Interviewer: The target is the divalent-cation tolerance protein CutA from Acidobacteriota: MRAIVVVTTVGTEEQAYLIAREIVARRQAACVNILPGIRSIYRWKGKICKDGELLLIVKTLDSELNGVQDTIRELHSYELPEILSFNVAYGEPHFLEWIAGSVDKDAPFADEDEEEDEDEIAYAAVDPENV

The starting design is a 64-residue minibinder: SEEERRREREALKIAEKLYERHRHLFEAGNERAIQLLRLFVESFSAGDAELAYRARRALYRLGQ

How does it sit?

Designer: Binder helix 1 runs past the target loops around Thr12 and Ser77. Helix 2 rests Phe40 and Phe44 on the target helix bearing Glu14, Gln15 and Leu18, and also meets target Val126. Helix 3 lays Tyr53 against that same target helix, amid several salt bridges. All structures and outcomes here are computed predictions, untested by experiment.

Interviewer: Binder Glu20 has no stable partner, and Tyr60 only grazes target Arg26. Is Glu20→Arg with Tyr60→Gly worth synthesizing for tighter binding?

Designer: Yes, likely: predicted binding improves, making this the current lead. Arg20 forms a salt bridge with target Glu79, while Gly60 makes no lasting contact. The new charge pair is a plausible reason, though the mutations came together.

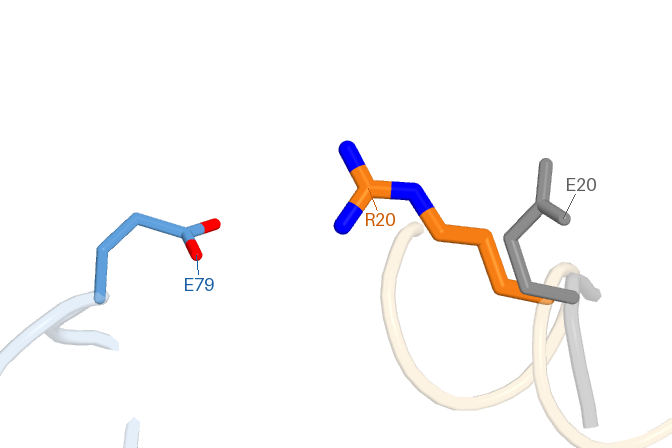
Glu20→Arg beside target Glu79, with the old side chain gray, the new one orange and target residues blue. The close-ups each come from a single predicted structure, whose polar contacts are dashed; only those that persist from model to model count as bonds in the text.

Interviewer: Binder Arg32 hydrogen-bonds to target Tyr123 and Val126, and binder Tyr53 lies on target Leu18, Arg21 and Glu22. Would Arg32→Asn with Tyr53→Asn be a step backward?

Designer: Yes, modelled binding worsens, and no reliable pose emerges. Asparagine may be too short to replace either side chain.

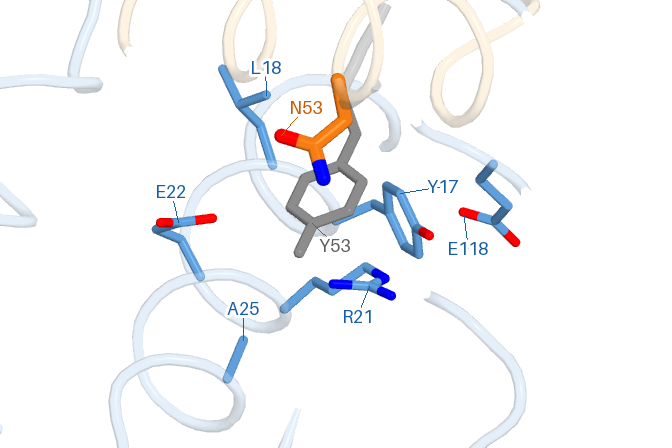
Tyr53→Asn among target Leu18, Arg21 and Glu22.

Interviewer: Binder Leu18 brushes target Glu74 and Leu75, and binder Arg21 forms a salt bridge with that glutamate. Evaluate Leu18→Glu with Arg21→His: better, worse or equivalent?

Designer: A far worse binder, by prediction, with no dependable placement. The pair probably trades a favorable charge for repulsion near target Glu74.

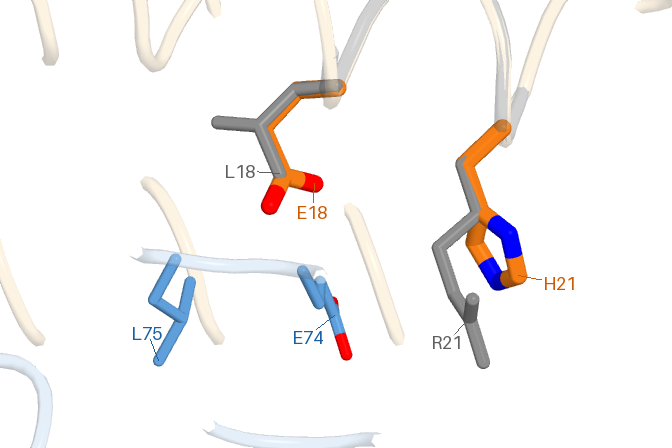
Leu18→Glu and Arg21→His laid onto the earlier pose, near target Glu74 and Leu75.

Interviewer: Binder Gln35 touches target Val126. Gln35→Trp, plus Arg21→Phe at that same salt bridge: good idea or bad?

Designer: Bad idea; predicted binding drops and the pose is uncertain. Phenylalanine cannot form a salt bridge with target Glu74, which may matter, as may tryptophan's bulk.

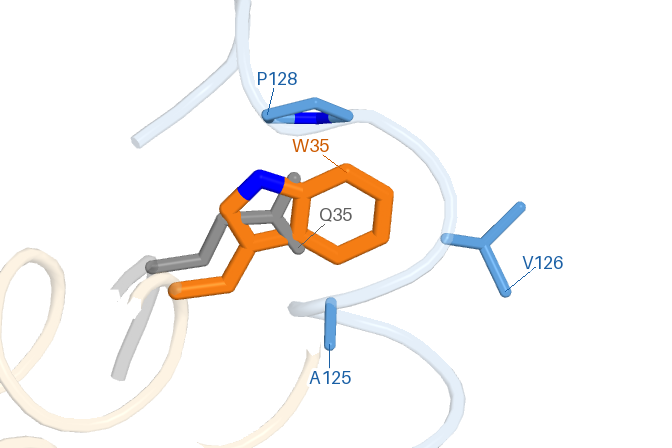
Gln35→Trp near target Ala125, Val126 and Pro128.

Interviewer: Binder Lys13 rests on target Ser77, and binder Ala49 on target Glu14 and Tyr17. Does Lys13→Leu with Ala49→Gln gain affinity?

Designer: No, predicted affinity is about unchanged, so neither is kept. Both new residues retain the old partners, suggesting some tolerance at these positions.

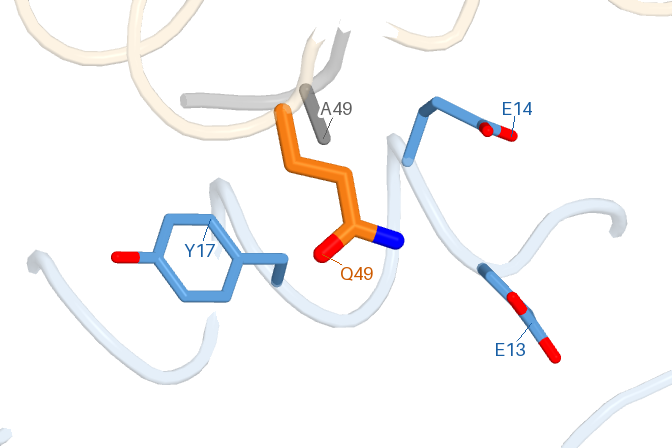
Ala49→Gln beside target Glu13, Glu14 and Tyr17.

Interviewer: Binder Lys17 hydrogen-bonds to the target backbone at Arg73, His76 and Tyr78. Binder Glu50 hydrogen-bonds to target Tyr17 and pairs with target Arg21. Does Lys17→Thr with Glu50→Tyr strengthen, weaken or preserve binding?

Designer: Weakens it greatly, by this estimate, leaving no trustworthy pose. Threonine probably cannot reach those backbone oxygens, and tyrosine lacks the charge for the salt bridge.

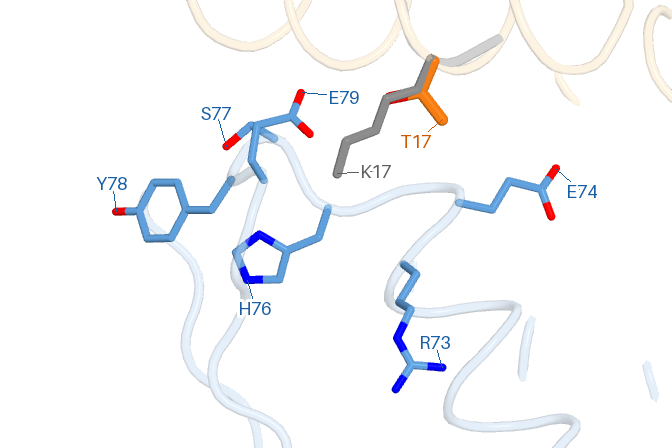
Lys17→Thr laid onto the earlier pose, near target Arg73, His76 and Tyr78.

Interviewer: Binder Arg61 pairs with target Asp119. Is Arg61→Gln worth making along with Ala49→Leu, next to target Glu14 and Tyr17?

Designer: No, it is expected to bind worse. The placement is unresolved, so losing the salt bridge and crowding from leucine are only possible explanations.

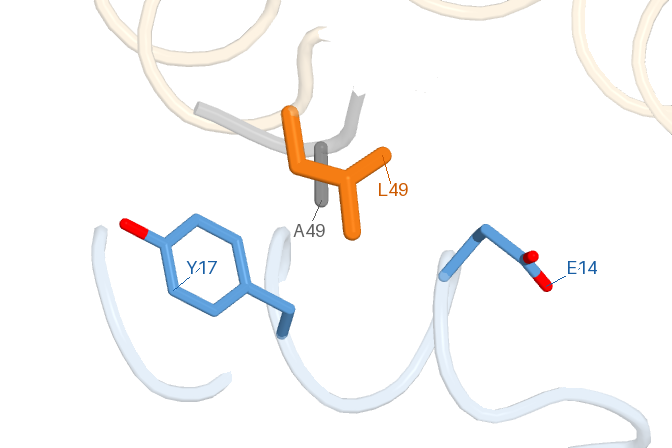
Ala49→Leu beside target Glu14 and Tyr17.

Interviewer: Binder Phe44 lies against target Glu14 and Gln15, sharing the glutamate with binder Ala49. Would Phe44→Tyr with Ala49→Thr be a step backward?

Designer: Yes, a large one in predicted binding, without a convincing pose. An added hydroxyl may fit poorly here, and threonine's branching tends to disfavor helices.

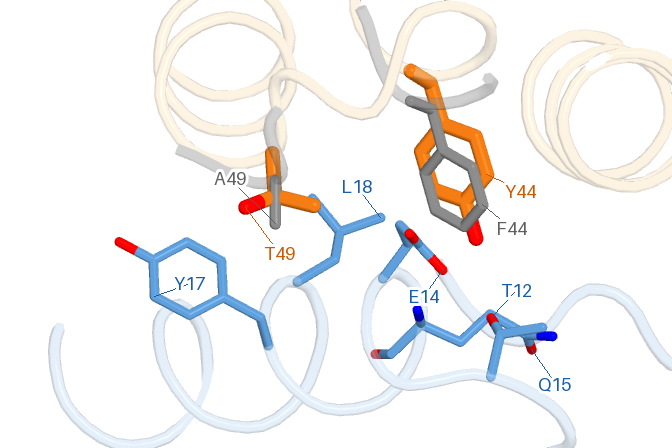
Phe44→Tyr and Ala49→Thr near target Glu14, Gln15, Tyr17 and Leu18.

Interviewer: Back to binder Arg32, on target Tyr123 and Val126, and binder Tyr53, on target Leu18, Arg21 and Glu22. How do you rate Arg32→Glu with Tyr53→Trp?

Designer: About equivalent in the predictions, so the current lead stays. The pose shifts, and Trp53 adds contact with target Ala25 and a hydrogen bond to target Glu22. Glu32 has no stable partner, and helix 2 loses other contacts with target Tyr123 and Val126. Gains and losses may cancel.

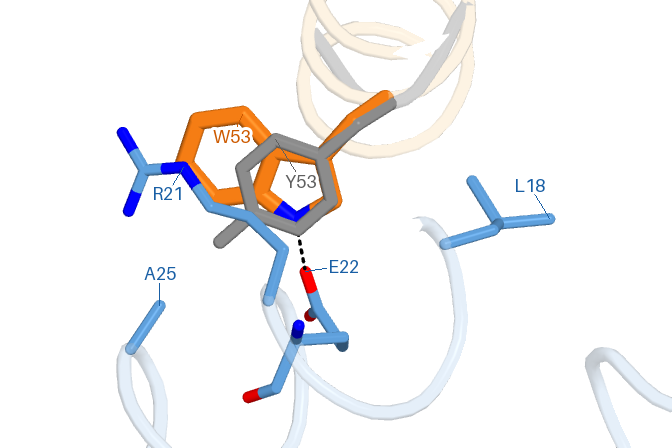
Tyr53→Trp near target Leu18, Arg21, Glu22 and Ala25, with the old binder laid onto the new pose.

Interviewer: What about Ala49→Pro with Tyr53→Asn, both facing the target helix from Glu14 to Glu22? Good idea or bad?

Designer: Bad idea; computed binding drops. Pro49 keeps alanine's partners, but Asn53 holds only target Leu18. That suggests a ring's breadth is useful, although proline could also disturb helix 3.

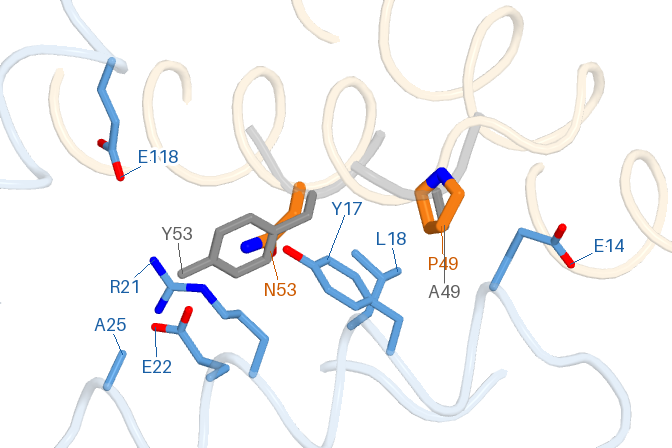
Tyr53→Asn and Ala49→Pro near target Glu14, Tyr17, Leu18, Arg21 and Glu22.

Interviewer: Binder Arg56 forms salt bridges with target Glu22 and Glu74, touches target Leu75 and sits near target Arg26. Does Arg56→Tyr, with Tyr53→Trp over target Leu18, gain affinity?

Designer: Yes, predicted affinity improves greatly, and this becomes the current lead. In a shifted pose, Tyr56 lies against target Glu22, Glu74 and Leu75 and hydrogen-bonds to target Arg26 and Glu74. Trp53 again reaches target Ala25 and bonds to target Glu22. Replacing repulsion between arginines with a hydrogen bond plausibly helps, but no variant isolates Tyr56.

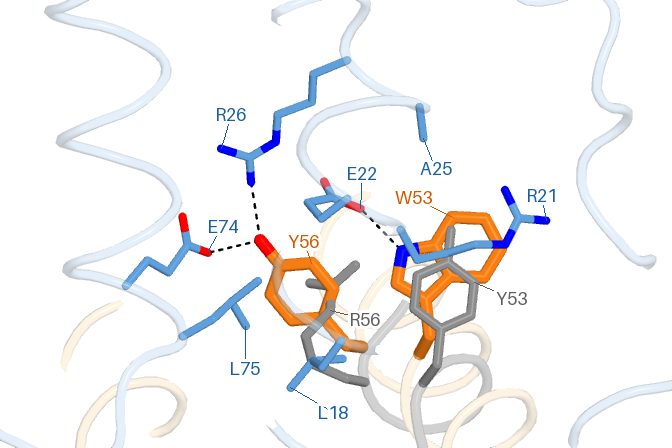
Tyr53→Trp and Arg56→Tyr among target Leu18, Glu22, Ala25, Arg26, Glu74 and Leu75.

Interviewer: Binder Arg7 and Ala49 both touch target Glu14, the alanine also meeting target Tyr17. Your best estimate for Arg7→Asn with Ala49→Tyr?

Designer: Binding weakens sharply, by this estimate, and the binder cannot be placed reliably. Tyrosine may be too bulky there, while asparagine removes a positive charge beside a glutamate.

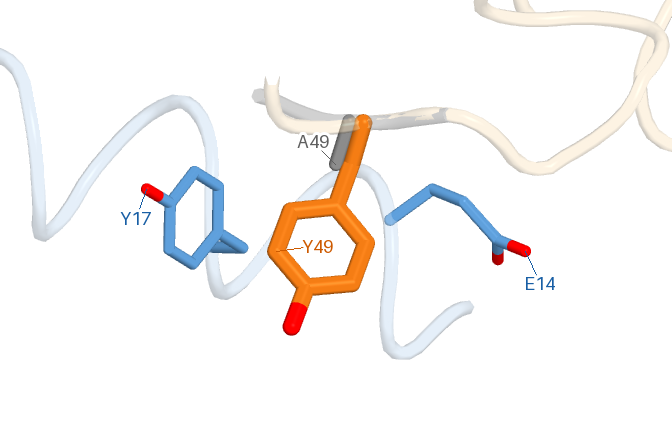
Ala49→Tyr beside target Glu14 and Tyr17.

Interviewer: Binder Glu10 hydrogen-bonds to target Thr12 and Gln15, while binder Leu62 has no regular target contact. Is Glu10→Lys with Leu62→Phe worth synthesizing?

Designer: No, it is predicted to bind far worse. Lys10 touches target Gln15 and Ser77 but makes neither hydrogen bond, and Phe62 finds no partner. The site probably prefers an acceptor, which lysine's side chain is not.

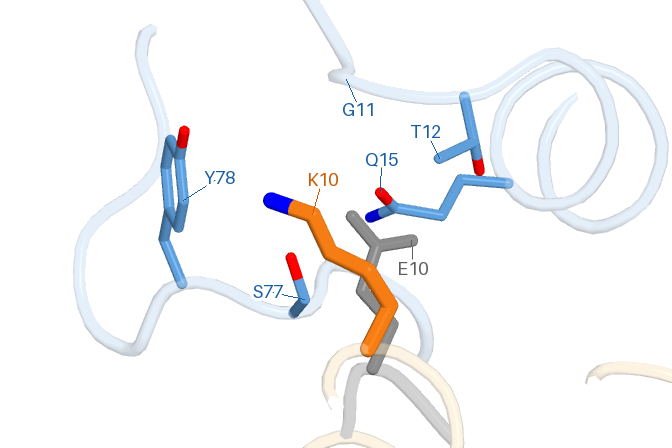
Glu10→Lys near target Thr12, Gln15 and Ser77.

Interviewer: Neither binder Asn30, in a loop, nor Gly60, in helix 3, consistently touches the target. Would Asn30→Ser with Gly60→Arg be a step backward?

Designer: No, a predicted step forward, and both join the current lead. Ser30 has no partner, and Arg60 sits near the like-charged target Arg26. Binder Trp53 picks up target Asp113, but the contacts don't really explain the gain.

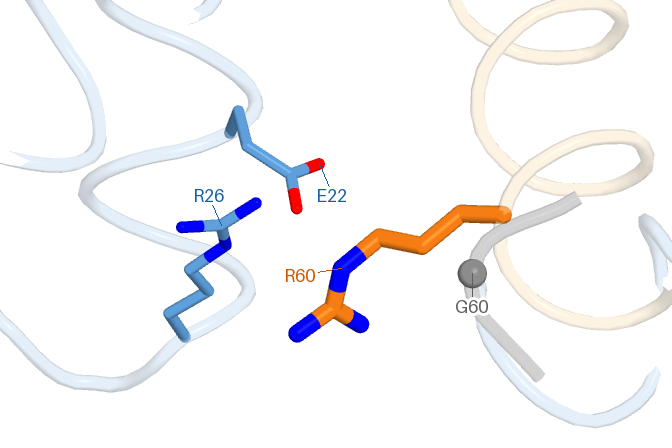
Gly60→Arg near target Glu22 and Arg26.

Interviewer: Evaluate Lys13→Gln, on target Ser77, with Arg60→Tyr, near target Arg26: better, worse or equivalent?

Designer: A worse binder, as modelled. Gln13 keeps target Ser77, and Tyr60 leans on target Arg26. Elsewhere, binder Arg6 loses its backbone bond to target Gly52, and binder Trp53 leaves target Asp113. Removing an apparent repulsion evidently guarantees nothing.

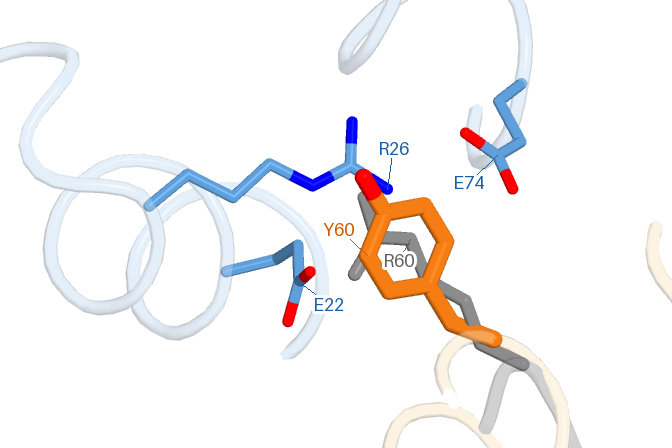
Arg60→Tyr near target Glu22, Arg26 and Glu74.

Interviewer: Binder Phe44 covers target Glu14 and Gln15. Binder Arg61 now bonds to the backbone of target Glu114 and touches target Glu118. Phe44→Gln with Arg61→Tyr: good idea or bad?

Designer: Bad idea; predicted binding falls steeply. Gln44 retains only target Glu14, Tyr61 loses its hold, and binder Ala49 and Glu50 each shed some packing. Losing the ring at 44, the charge at 61, or both could be responsible.

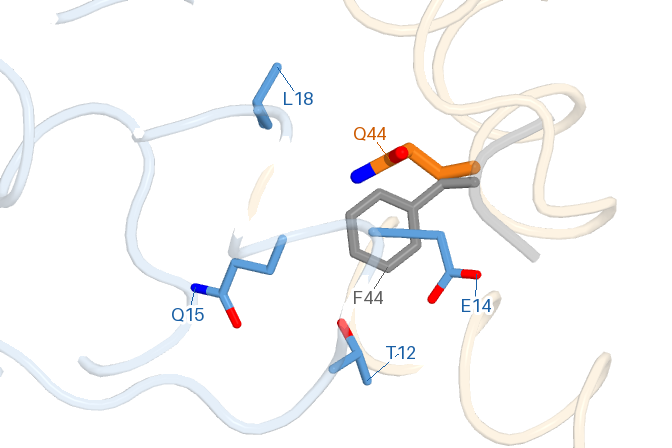
Phe44→Gln near target Glu14, Gln15 and Leu18.

Interviewer: Binder Trp53 spans target Leu18, Arg21, Glu22, Ala25 and Asp113. Does Trp53→Tyr, with Lys13→Gln at target Ser77, gain affinity?

Designer: Yes, computed affinity improves, making this the current lead. Tyr53 gives up target Ala25 and Asp113 for Tyr17 and keeps the hydrogen bond to target Glu22. Gln13 stays on target Ser77, and binder Phe44 gains target Leu18. Tyrosine may fit better beside binder Tyr56, though Gln13 could contribute.

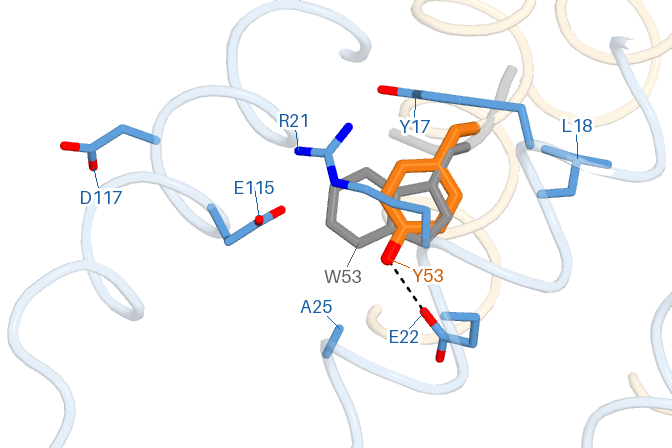
Trp53→Tyr among target Tyr17, Leu18, Arg21 and Glu22.

Interviewer: Binder Ile14 nestles against target Gln15, Leu75 and Ser77. What is your estimate for Ile14→Tyr, with Arg60→Val near target Arg26?

Designer: Much weaker binding is predicted. Tyr14 hydrogen-bonds to target Gln15 and the backbone of target Leu75, while Val60 has no stable contact. However, binder Glu10 and Lys17 each lose a hydrogen bond, and binder Gln13 leaves target Ser77. The larger ring may make its bonds at its neighbors' expense.

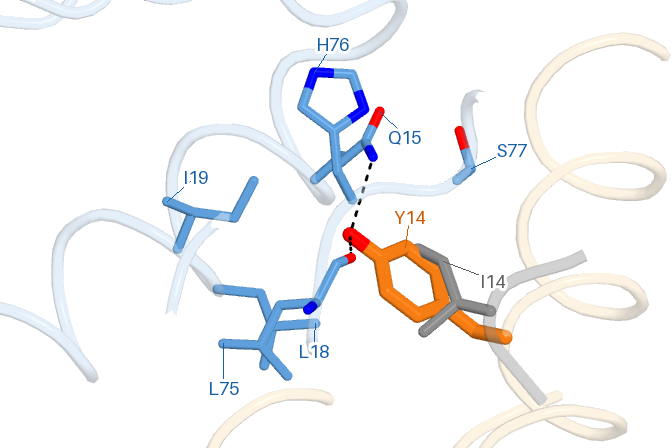
Ile14→Tyr among target Gln15, Leu18, Leu75 and Ser77.

Interviewer: Binder Gln13 touches target Ser77, and binder Phe44 meets target Glu14, Gln15 and Leu18. Is Gln13→Met with Phe44→Trp worth synthesizing?

Designer: No, it is expected to bind much worse. Both keep their partners, but binder Arg6 loses its bond to target Gly52, and binder Glu10 slips off target Gly11 and Ser77 toward the like-charged Glu14. Tryptophan's bulk perhaps displaces helix 1.

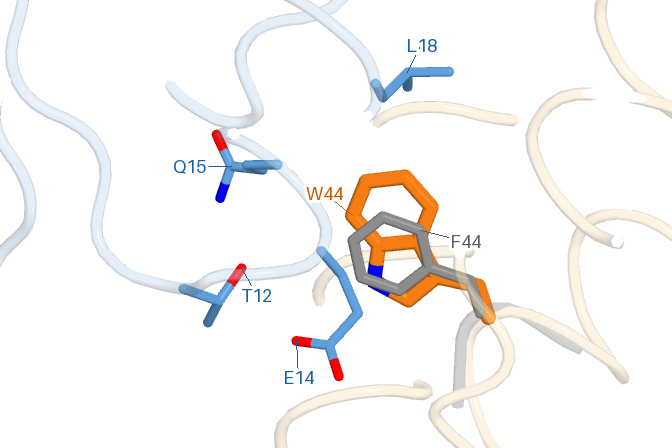
Phe44→Trp near target Thr12, Glu14, Gln15 and Leu18.

Interviewer: Which design comes out best overall?

Designer: The current lead, which differs from the start by Lys13→Gln, Glu20→Arg, Asn30→Ser, Arg56→Tyr and Tyr60→Arg. It has a confidently modelled interface and is predicted to bind far better than the starting design.

Its sequence is: SEEERRREREALQIAEKLYRRHRHLFEAGSERAIQLLRLFVESFSAGDAELAYRAYRALRRLGQ

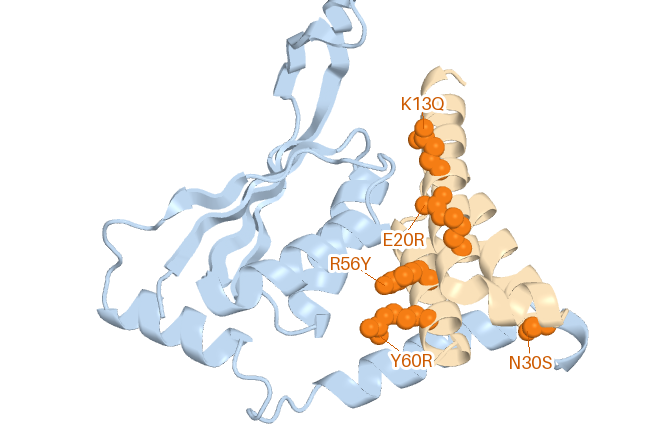
The whole final complex, with the target pale blue, the binder pale orange and side chains that differ from the start as orange spheres.

Interviewer: So what does this target want from a binder?

Designer: The predictions favor an aromatic center: binder Phe40, Phe44 and Tyr53 around target Leu18, and binder Tyr56 packing and hydrogen-bonding where target Glu22, Arg26 and Glu74 bring opposite charges together. Helix 1 does best with an acceptor at Glu10, a compact hydrophobic Ile14, and long donors at Arg6 and Lys17 that reach the target backbone. Binder Leu36 and Leu39 offer nonpolar surface to target Val126.

Around that center, they favor complementary charges: binder Arg20 with target Glu79, binder Arg21 with target Glu74, binder Glu50 with target Arg21, and binder Arg57 and Arg61 with target Asp119. Binder Ser30 and Arg60 are favored together, for unclear reasons.

Because the mutations came in pairs, the cautions are inferences. The predictions argue against removing those charge pairs, reversing the charge at binder position 10, shortening 17 or 53, putting large rings at 14 or 49, and replacing Phe44, even with another aromatic residue.